# Shaping a nanobody interface against TusA

The target is the sulfurtransferase TusA from Burkholderiales: MEFQKEVDASGLNCPLPILRAKKALAEMQSGEVLHIIATDPGSARDFSAFAKQTGNELIESREEGKTFHFLMRRR

The starting binder is a nanobody (VHH) of 117 residues: EVQLVESGGGLVQPGGSLTLSCAASGFTIRGSVVAWYRQAPGKKRELVAFIDDDGDTFYMDSVKGRFTISRDNAKNSVYLQMNSLRAEDTAVYYCAASRERNGQRSWGQGTLVTVSS

Predicted starting complex, target first:
Amino acid sequence: MEFQKEVDASGLNCPLPILRAKKALAEMQSGEVLHIIATDPGSARDFSAFAKQTGNELIESREEGKTFHFLMRRR
Amino acid sequence: EVQLVESGGGLVQPGGSLTLSCAASGFTIRGSVVAWYRQAPGKKRELVAFIDDDGDTFYMDSVKGRFTISRDNAKNSVYLQMNSLRAEDTAVYYCAASRERNGQRSWGQGTLVTVSS
């Protein structure tokens, strides 16, 4: 899926991946897609909760080895 | 020495309230995201809430609407107001400060919250 911005939060621990995604989304237009890369073990739960709380759409959530990939649409 | 000290834990009945405090010394919390975590017996430590340097807050679903995180940079402290407490909130609560620039994290030693009849 095409995305307009990427945040590589690999190696960062909770809650920094969320914080980096939040700051990136604030710079984006409604409907644009952010790709997030994270390695913190709690990331899938964290980003699911973040999407619900902020109204951004979690389009994709996948895990490849120790790396998580999320696609989130700016509300 | 960099230090975070939690306080305010105790025994409380279901439906009750407690306020936890996290006081930092040896560094300023300006420039840090501060988070509360909790660890129940036999479970992994889990995120509860965080507040960033801008004052924006984030809560996990299990506590949203019941807990409020706040910061007072002048007192170098962060607080967790816990209302409508439930038995499942029983845990040792830890605060942690992470530098937003480089991710350097400092942990407190924890404060016990027990919610029981």

The site on TusA comprises a loop carrying N13, C14 and P15, a helix presenting L16, I18, L19, R20 and K22, and a helical stretch from R45 to Q53. The nanobody meets it with its binding loops, CDR1 to CDR3, and part of its framework. Residues are numbered sequentially along each chain, not by an antibody scheme. Every structure and effect described here is computed by a predictive model rather than measured. Each round starts from the working design, the best found up to that point.

## CDR2 and CDR3 against the target helices

Round 1 changes F to L at position 58, in CDR2, where the phenylalanine rests against target A49, F50 and Q53. Put simply, the replacement is predicted to make the binder hold the target more tightly. Leucine keeps those contacts, although binder E46 loses its salt bridge to target R45 and binder T57 its backbone hydrogen bond to target Q53. The smaller hydrophobic side chain may fit this helix more comfortably. L58 enters the working design.

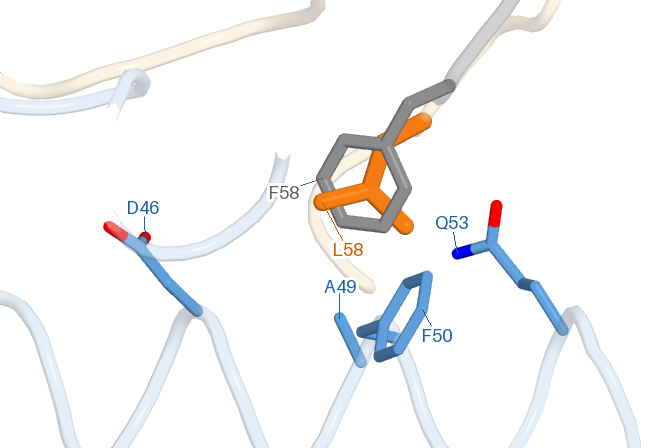
F to L at position 58 beside target D46, A49, F50 and Q53, with the old side chain gray, the new one orange and target residues blue. In every panel, a dashed line is a polar contact in that particular model; only those that persist from model to model count as bonds in the text.

Round 2 combines F to W at position 50, D to E at position 56 and R to Y at position 101. Binder F50 lies against target P15 and I18, D56 pairs with target K22, and R101 grazes target R20. Against the working design, the variant is predicted to bind far worse. W50 moves onto target I18, L19 and K22, E56 keeps the salt bridge, and Y101 finds no lasting partner. Binder Y37 and L47 lose target C14, perhaps because the larger ring displaces them, though no replacement is isolated.

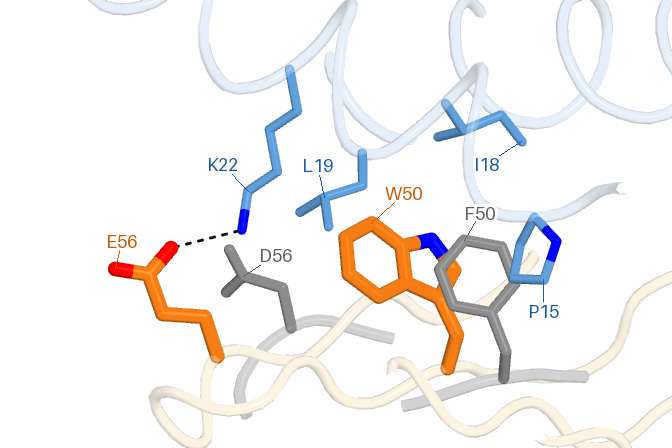
F to W at position 50 and D to E at position 56, with target P15, I18, L19 and K22.

Round 3 makes D to T at position 53, S to T at position 98 and R to D at position 99. Binder D53 has no stable contact, while in CDR3, S98 brushes target P15 and R99 brushes target L16. In the model, these replacements appear to leave the binder worse at binding. T98 settles against target L16 and binder E46 regains target R45, but T53 and D99 stay unengaged. The contacts do not explain the loss.

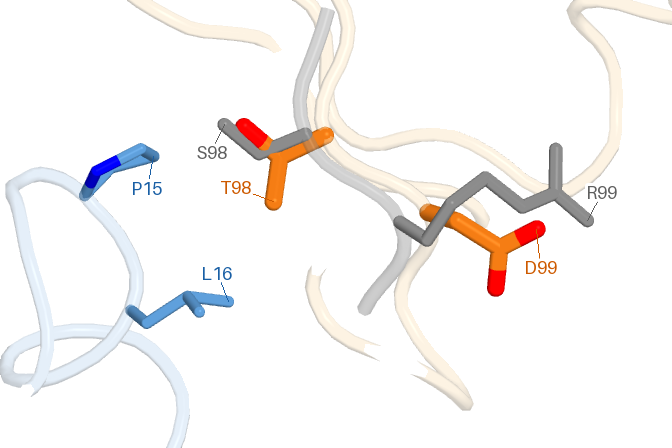
S to T at position 98 and R to D at position 99, with target P15 and L16.

Round 4 introduces D to Y at position 52, L to Y at position 58 and S to M at position 98. On the target, the aspartate touches L19 and pairs with K22, the leucine covers A49, F50 and Q53, and the serine just reaches P15. Predicted binding falls sharply. The model cannot place this binder reliably, so no new contacts can be described. Three larger side chains may be more than the interface can accommodate.

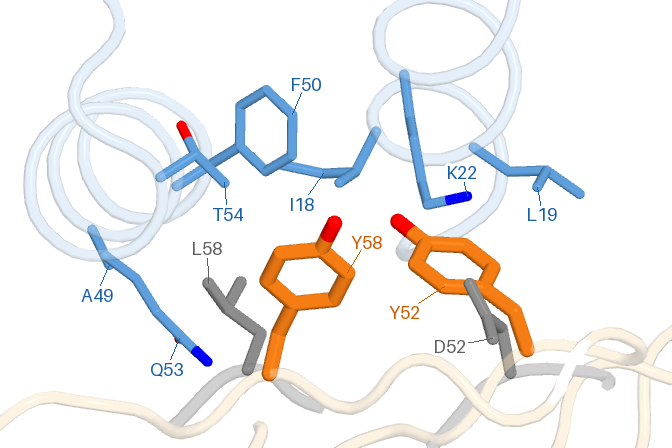
L to Y at position 58 and D to Y at position 52, with target residues including L19, K22, A49, F50 and Q53.

Round 5 tries D to E at position 54, S to T at position 98 and G to E at position 103. Binder D54 forms a salt bridge with target K22, while S98 and G103 lightly touch target P15 and L16, respectively. Relative to the working design, the set weakens the computed association. E54 keeps the bridge and T98 meets target L16, but E103 has no steady partner. Binder V33, E100 and R105 lose packing against target P15, L19 and N13, respectively, which suggests less well seated loops.

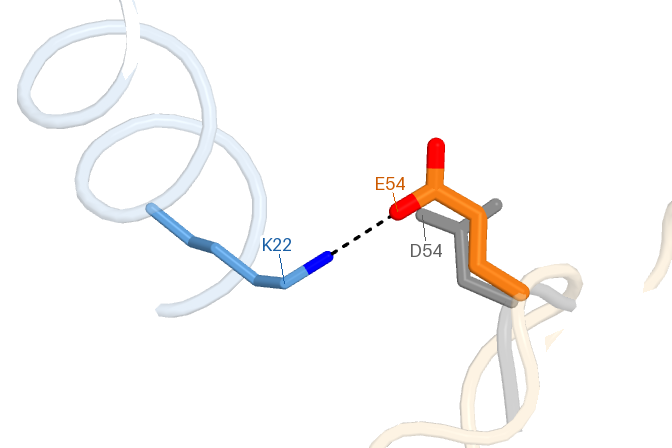
D to E at position 54, with target K22.

## The target's cysteine loop and its surroundings

Round 6 changes R to Q at position 105, in CDR3. The arginine lies along target N13 and hydrogen bonds to the backbone of target C14. With this variant, binding is expected to decrease. Glutamine only skims those residues, so the longer reach or positive charge of arginine probably helps it hold this loop.

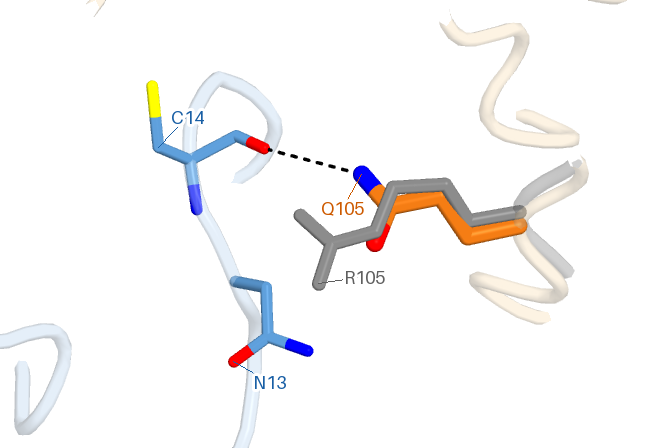
R to Q at position 105, with target N13 and C14.

Round 7 joins D to E at position 54, S to T at position 98 and R to Q at position 105. The original residues respectively pair with target K22, brush target P15, and hold target N13 and C14. In short, the modelled binder sticks less tightly. E54 retains its bridge and T98 reaches target L16, while Q105 keeps only a faint contact with target C14. Given round 6, losing the arginine could be explanation enough.

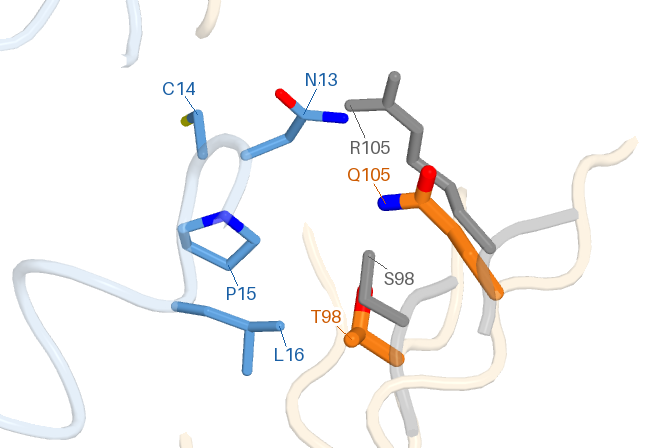
R to Q at position 105 and S to T at position 98, with target N13, C14, P15 and L16.

Round 8 pairs R to D at position 99 with G to E at position 103, both in glancing contact with target L16. Compared with the working design, predicted binding is far worse. D99 loses touch, E103 only grazes target L12 and L16, and binder L47 leaves target C14, despite some contacts gained elsewhere. The added negative charge may disturb the shape of CDR3.

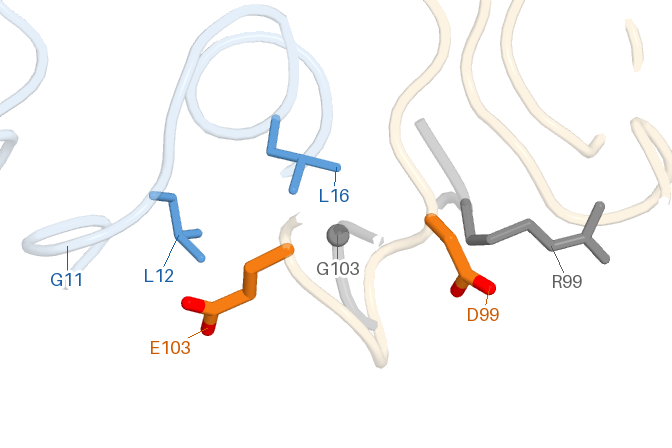
G to E at position 103 and R to D at position 99, with target G11, L12 and L16.

## CDR1 and CDR3 at the edge of the site

Round 9 changes T to P at position 28, a CDR1 residue with no lasting target contact. In the model, the replacement appears to make a poorer binder. Proline makes no contact either, so any effect is presumably indirect, perhaps through its restriction of the loop backbone.

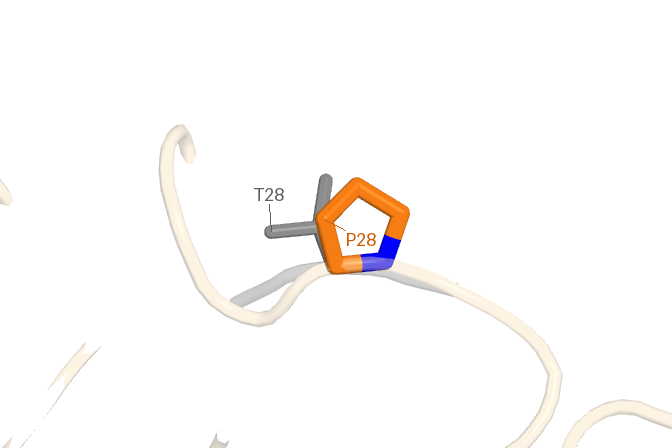
T to P at position 28, with no target residue near enough to draw.

Round 10 makes S to T at position 98 and G to E at position 103, where the old residues just reach target P15 and L16, respectively. Predicted binding goes up. Both new side chains press against target L16, and E103 forms a salt bridge with target R20. Covering the leucine while pairing with the nearby charge plausibly explains the gain. Round 5 differs only by also having E54, so that replacement appears unfavorable in that setting. T98 and E103 join L58 in the working design.

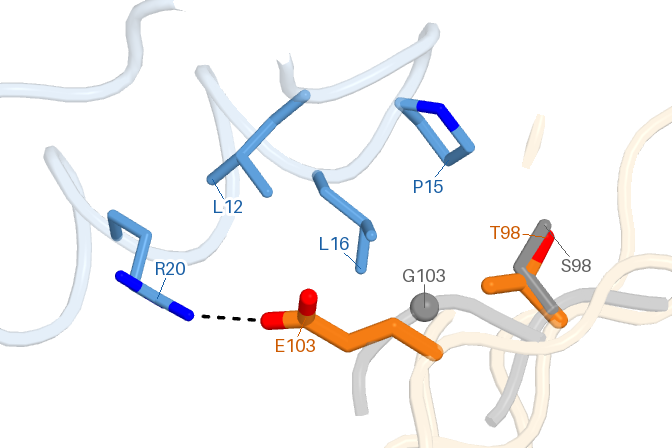
G to E at position 103 and S to T at position 98, with target L12, P15, L16 and R20.

Round 11 combines E to A at position 103 with R to Q at position 105. The glutamate engages target L16 and R20, and the arginine target N13 and C14. The pair weakens the modelled association relative to the new working design. A103 scarcely reaches target L16 and cannot form a salt bridge, while Q105 only brushes target C14. Either loss could contribute.

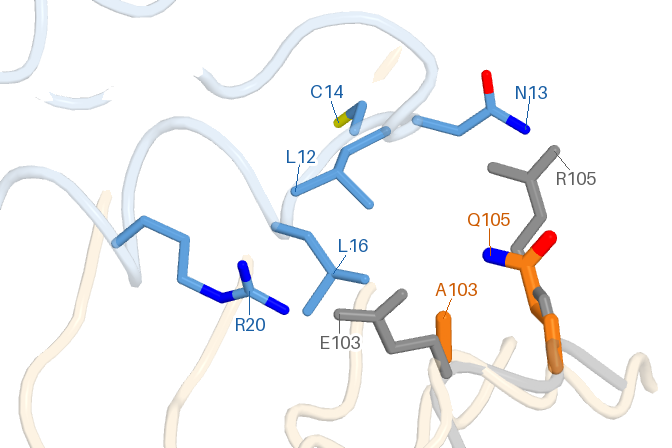
E to A at position 103 and R to Q at position 105, with target N13, C14, L16 and R20.

## Around target K22 and the neighboring surface

Round 12 alters CDR2 with D to V at position 52, D to Y at position 56 and L to H at position 58. Both aspartates pair with target K22, and the leucine sits on target A49, F50 and Q53. Put plainly, the binder is predicted to hold far less tightly. Its pose shifts: V52 rests against target K22, Y56 takes over the leucine's patch, and H58 hydrogen bonds to target D46. Binder D54 also loses its bridge, so the likely cost is leaving target K22 without its acidic partners.

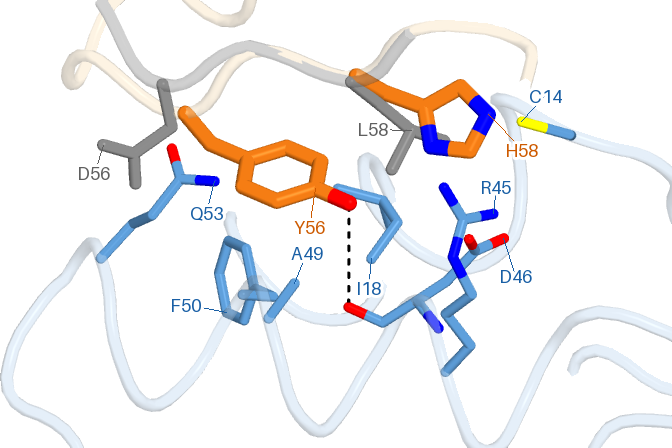
D to Y at position 56 and L to H at position 58, with the old binder overlaid on the new pose near target I18, D46, A49, F50 and Q53.

Round 13 makes D to G at position 54 and R to Q at position 105, replacing a partner of target K22 and a partner of target N13 and C14. Versus the working design, the variant is computed to bind far worse. G54 has no stable contact, Q105 skims target C14 and P15, and binder V33 comes away from target P15. Separate parts of the interface seem to loosen together, and their shares of the loss are unclear.

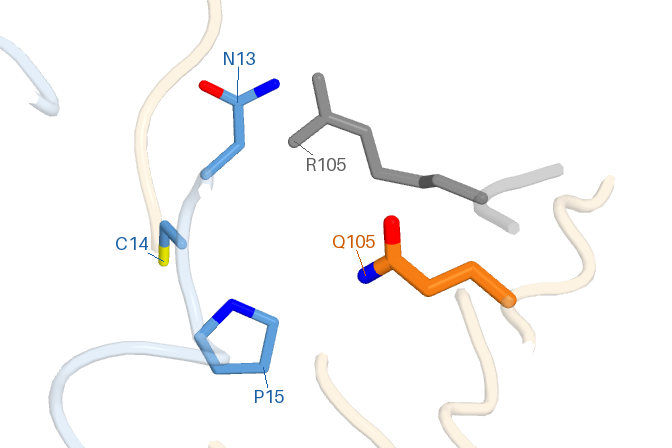
R to Q at position 105, with target N13, C14 and P15.

Round 14 changes S to L at position 32, in CDR1, where serine has no steady contact with the target. In the model, this appears to leave the binder much worse at binding. Leucine gains no partner, while binder V33 loses target P15, D54 loses target K22 and L58 loses target A49. Binder M60 newly touches target D46. The extra bulk may unsettle neighboring residues in this particular design.

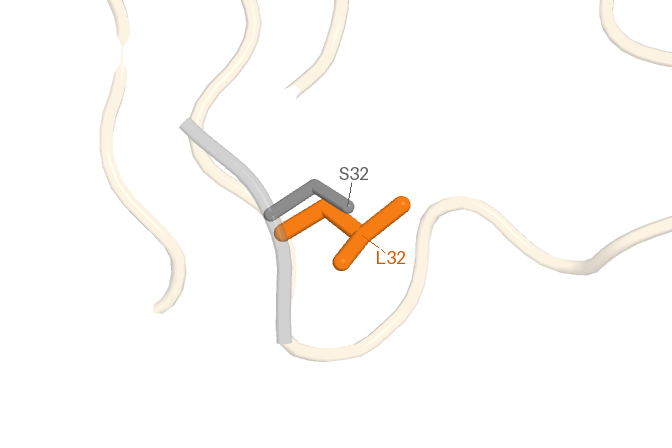
S to L at position 32, with no target residue close enough to show.

Round 15 brings D to I at position 52, L to T at position 58 and Y to L at position 59. The aspartate contacts target L19 and K22, the leucine covers target A49, F50 and Q53, and the tyrosine's backbone bonds to target Q53. Computed binding drops steeply. I52 keeps only target L19, T58 hydrogen bonds to target K22, and L59 hardly meets target Q53. Salt bridges from binder D54 to target K22 and binder D61 to target K52 also disappear. Lost charge pairing and lost helix packing probably both matter.

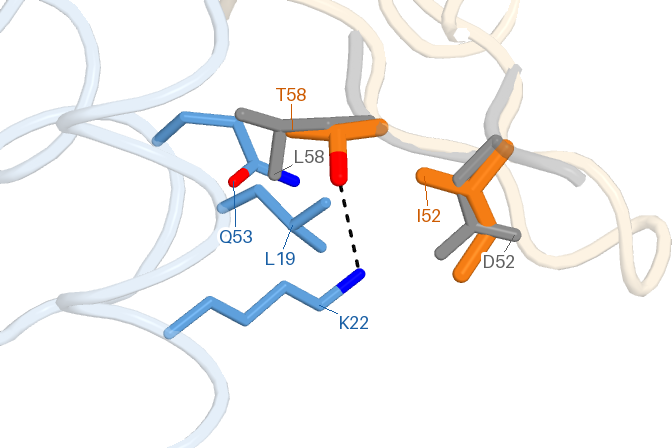
L to T at position 58 and D to I at position 52, with the old binder overlaid on the new pose near target L19, K22 and Q53.

## Contact residues and their neighbors in the binding loops

Round 16 repeats R to Q at position 105 alone, now with T98 and E103 present. The arginine still lies on target N13 and bonds to the target C14 backbone. Binding is expected to decrease greatly from that of the working design. Glutamine preserves the hydrogen bond but not the packing on N13, suggesting that the bond is only part of what arginine supplies.

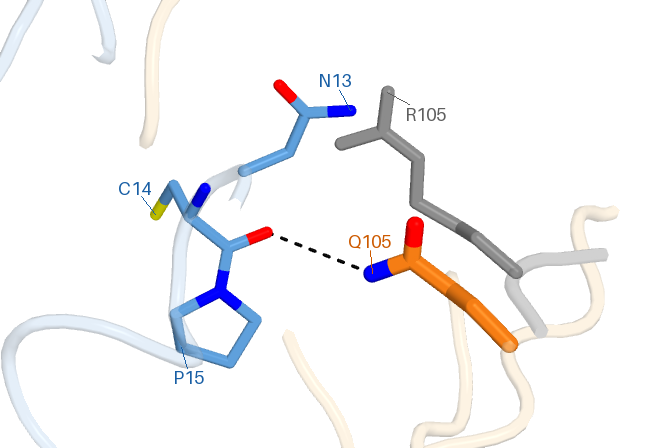
R to Q at position 105, beside target N13, C14 and P15.

Round 17 makes V to P at position 34, D to E at position 54 and N to T at position 102. Of these, only D54 steadily engages the target, through its bridge to K22. Relative to the working design, the set strengthens the predicted association. E54 keeps the bridge, and neither P34 nor T102 gains a partner, so the contacts do not explain the improvement. A change in loop shape is possible, but no single replacement can be credited. All three are carried forward.

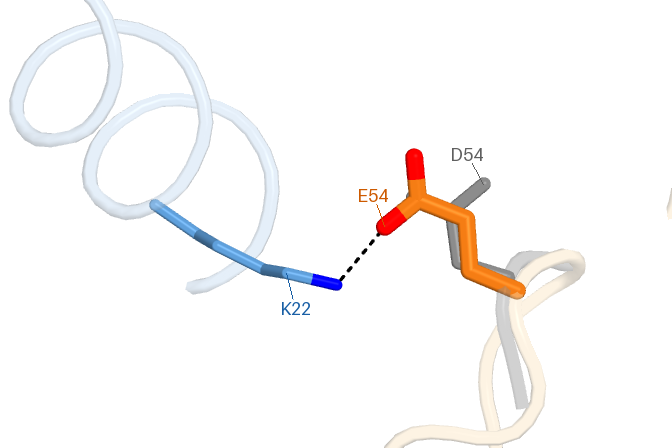
D to E at position 54, beside target K22.

Round 18 combines S to L at position 32 with R to Q at position 105. The serine has no regular partner, and the arginine holds target N13 and C14. Binding is expected to stay about level with the working design, which is retained. L32 remains unengaged and Q105 keeps the backbone hydrogen bond. Binder V33 loses target P15, but E100 gains target L16 and L19, and M60 gains target D46. These gains may offset replacements that were each costly in earlier designs.

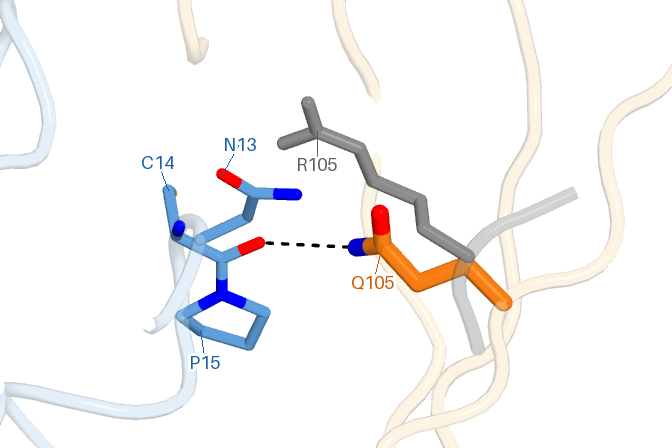
R to Q at position 105, near target N13, C14 and P15.

Round 19 pairs R to D at position 99 with R to Q at position 105. Binder R99 now has no stable contact, while R105 engages target N13 and C14. Put simply, the variant is predicted to stick less tightly. D99 finds no partner, Q105 keeps the hydrogen bond without the packing, and binder L58 loses target Q53. The reduced packing or the more negative CDR3 could be responsible.

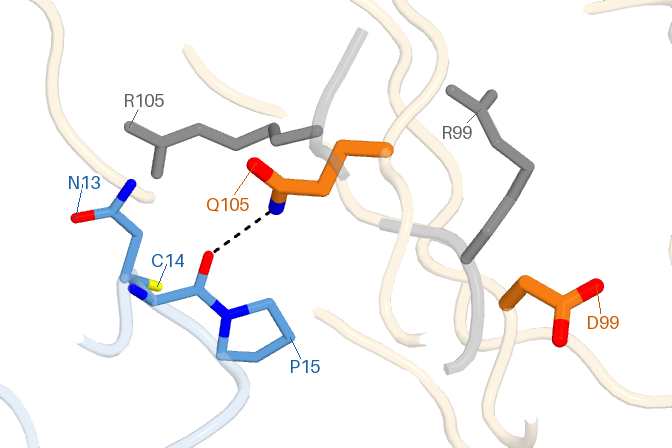
R to Q at position 105 and R to D at position 99, with target N13, C14 and P15.

## The interface as a whole

The best design overall is that of round 17: EVQLVESGGGLVQPGGSLTLSCAASGFTIRGSVPAWYRQAPGKKRELVAFIDDEGDTLYMDSVKGRFTISRDNAKNSVYLQMNSLRAEDTAVYYCAATRERTEQRSWGQGTLVTVSS

It carries P34, E54, L58, T98, T102 and E103. It is predicted to bind far better than the starting nanobody, and its interface is modelled with confidence.

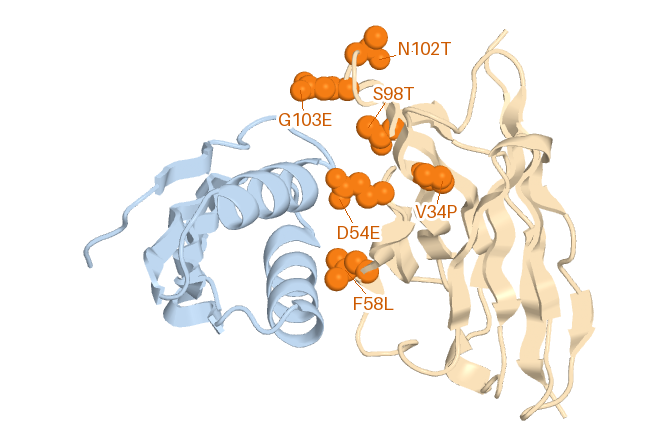
The final complex, with the target pale blue, the binder pale orange and side chains that differ from the start as orange spheres.

The predictions favor a hydrophobic center bordered by matched charges. Binder V33 and F50 cover the patch formed by target P15, I18 and L19, while binder Y37 and L47 hold target C14. Against target A49, F50 and Q53, leucine is preferred to phenylalanine at position 58. Acidic side chains at binder positions 52, 54 and 56 surround target K22, and framework residues E46 and D61 pair with target R45 and K52. In CDR3, threonine at 98 and glutamate at 103 are favored together, covering target L16 and pairing with target R20. Arginine at 105 is the most dependable partner tried for target N13 and C14.

The predictions disfavor combinations that strip the acids from around target K22, put larger rings at binder positions 50, 52 or 58, or place aspartate at 99, although none of these effects is isolated. Positions without direct contacts also need care: proline at 28 lowers predicted binding, and leucine at 32 is costly in one setting yet tolerated in another, so each replacement is best judged in the sequence that will carry it.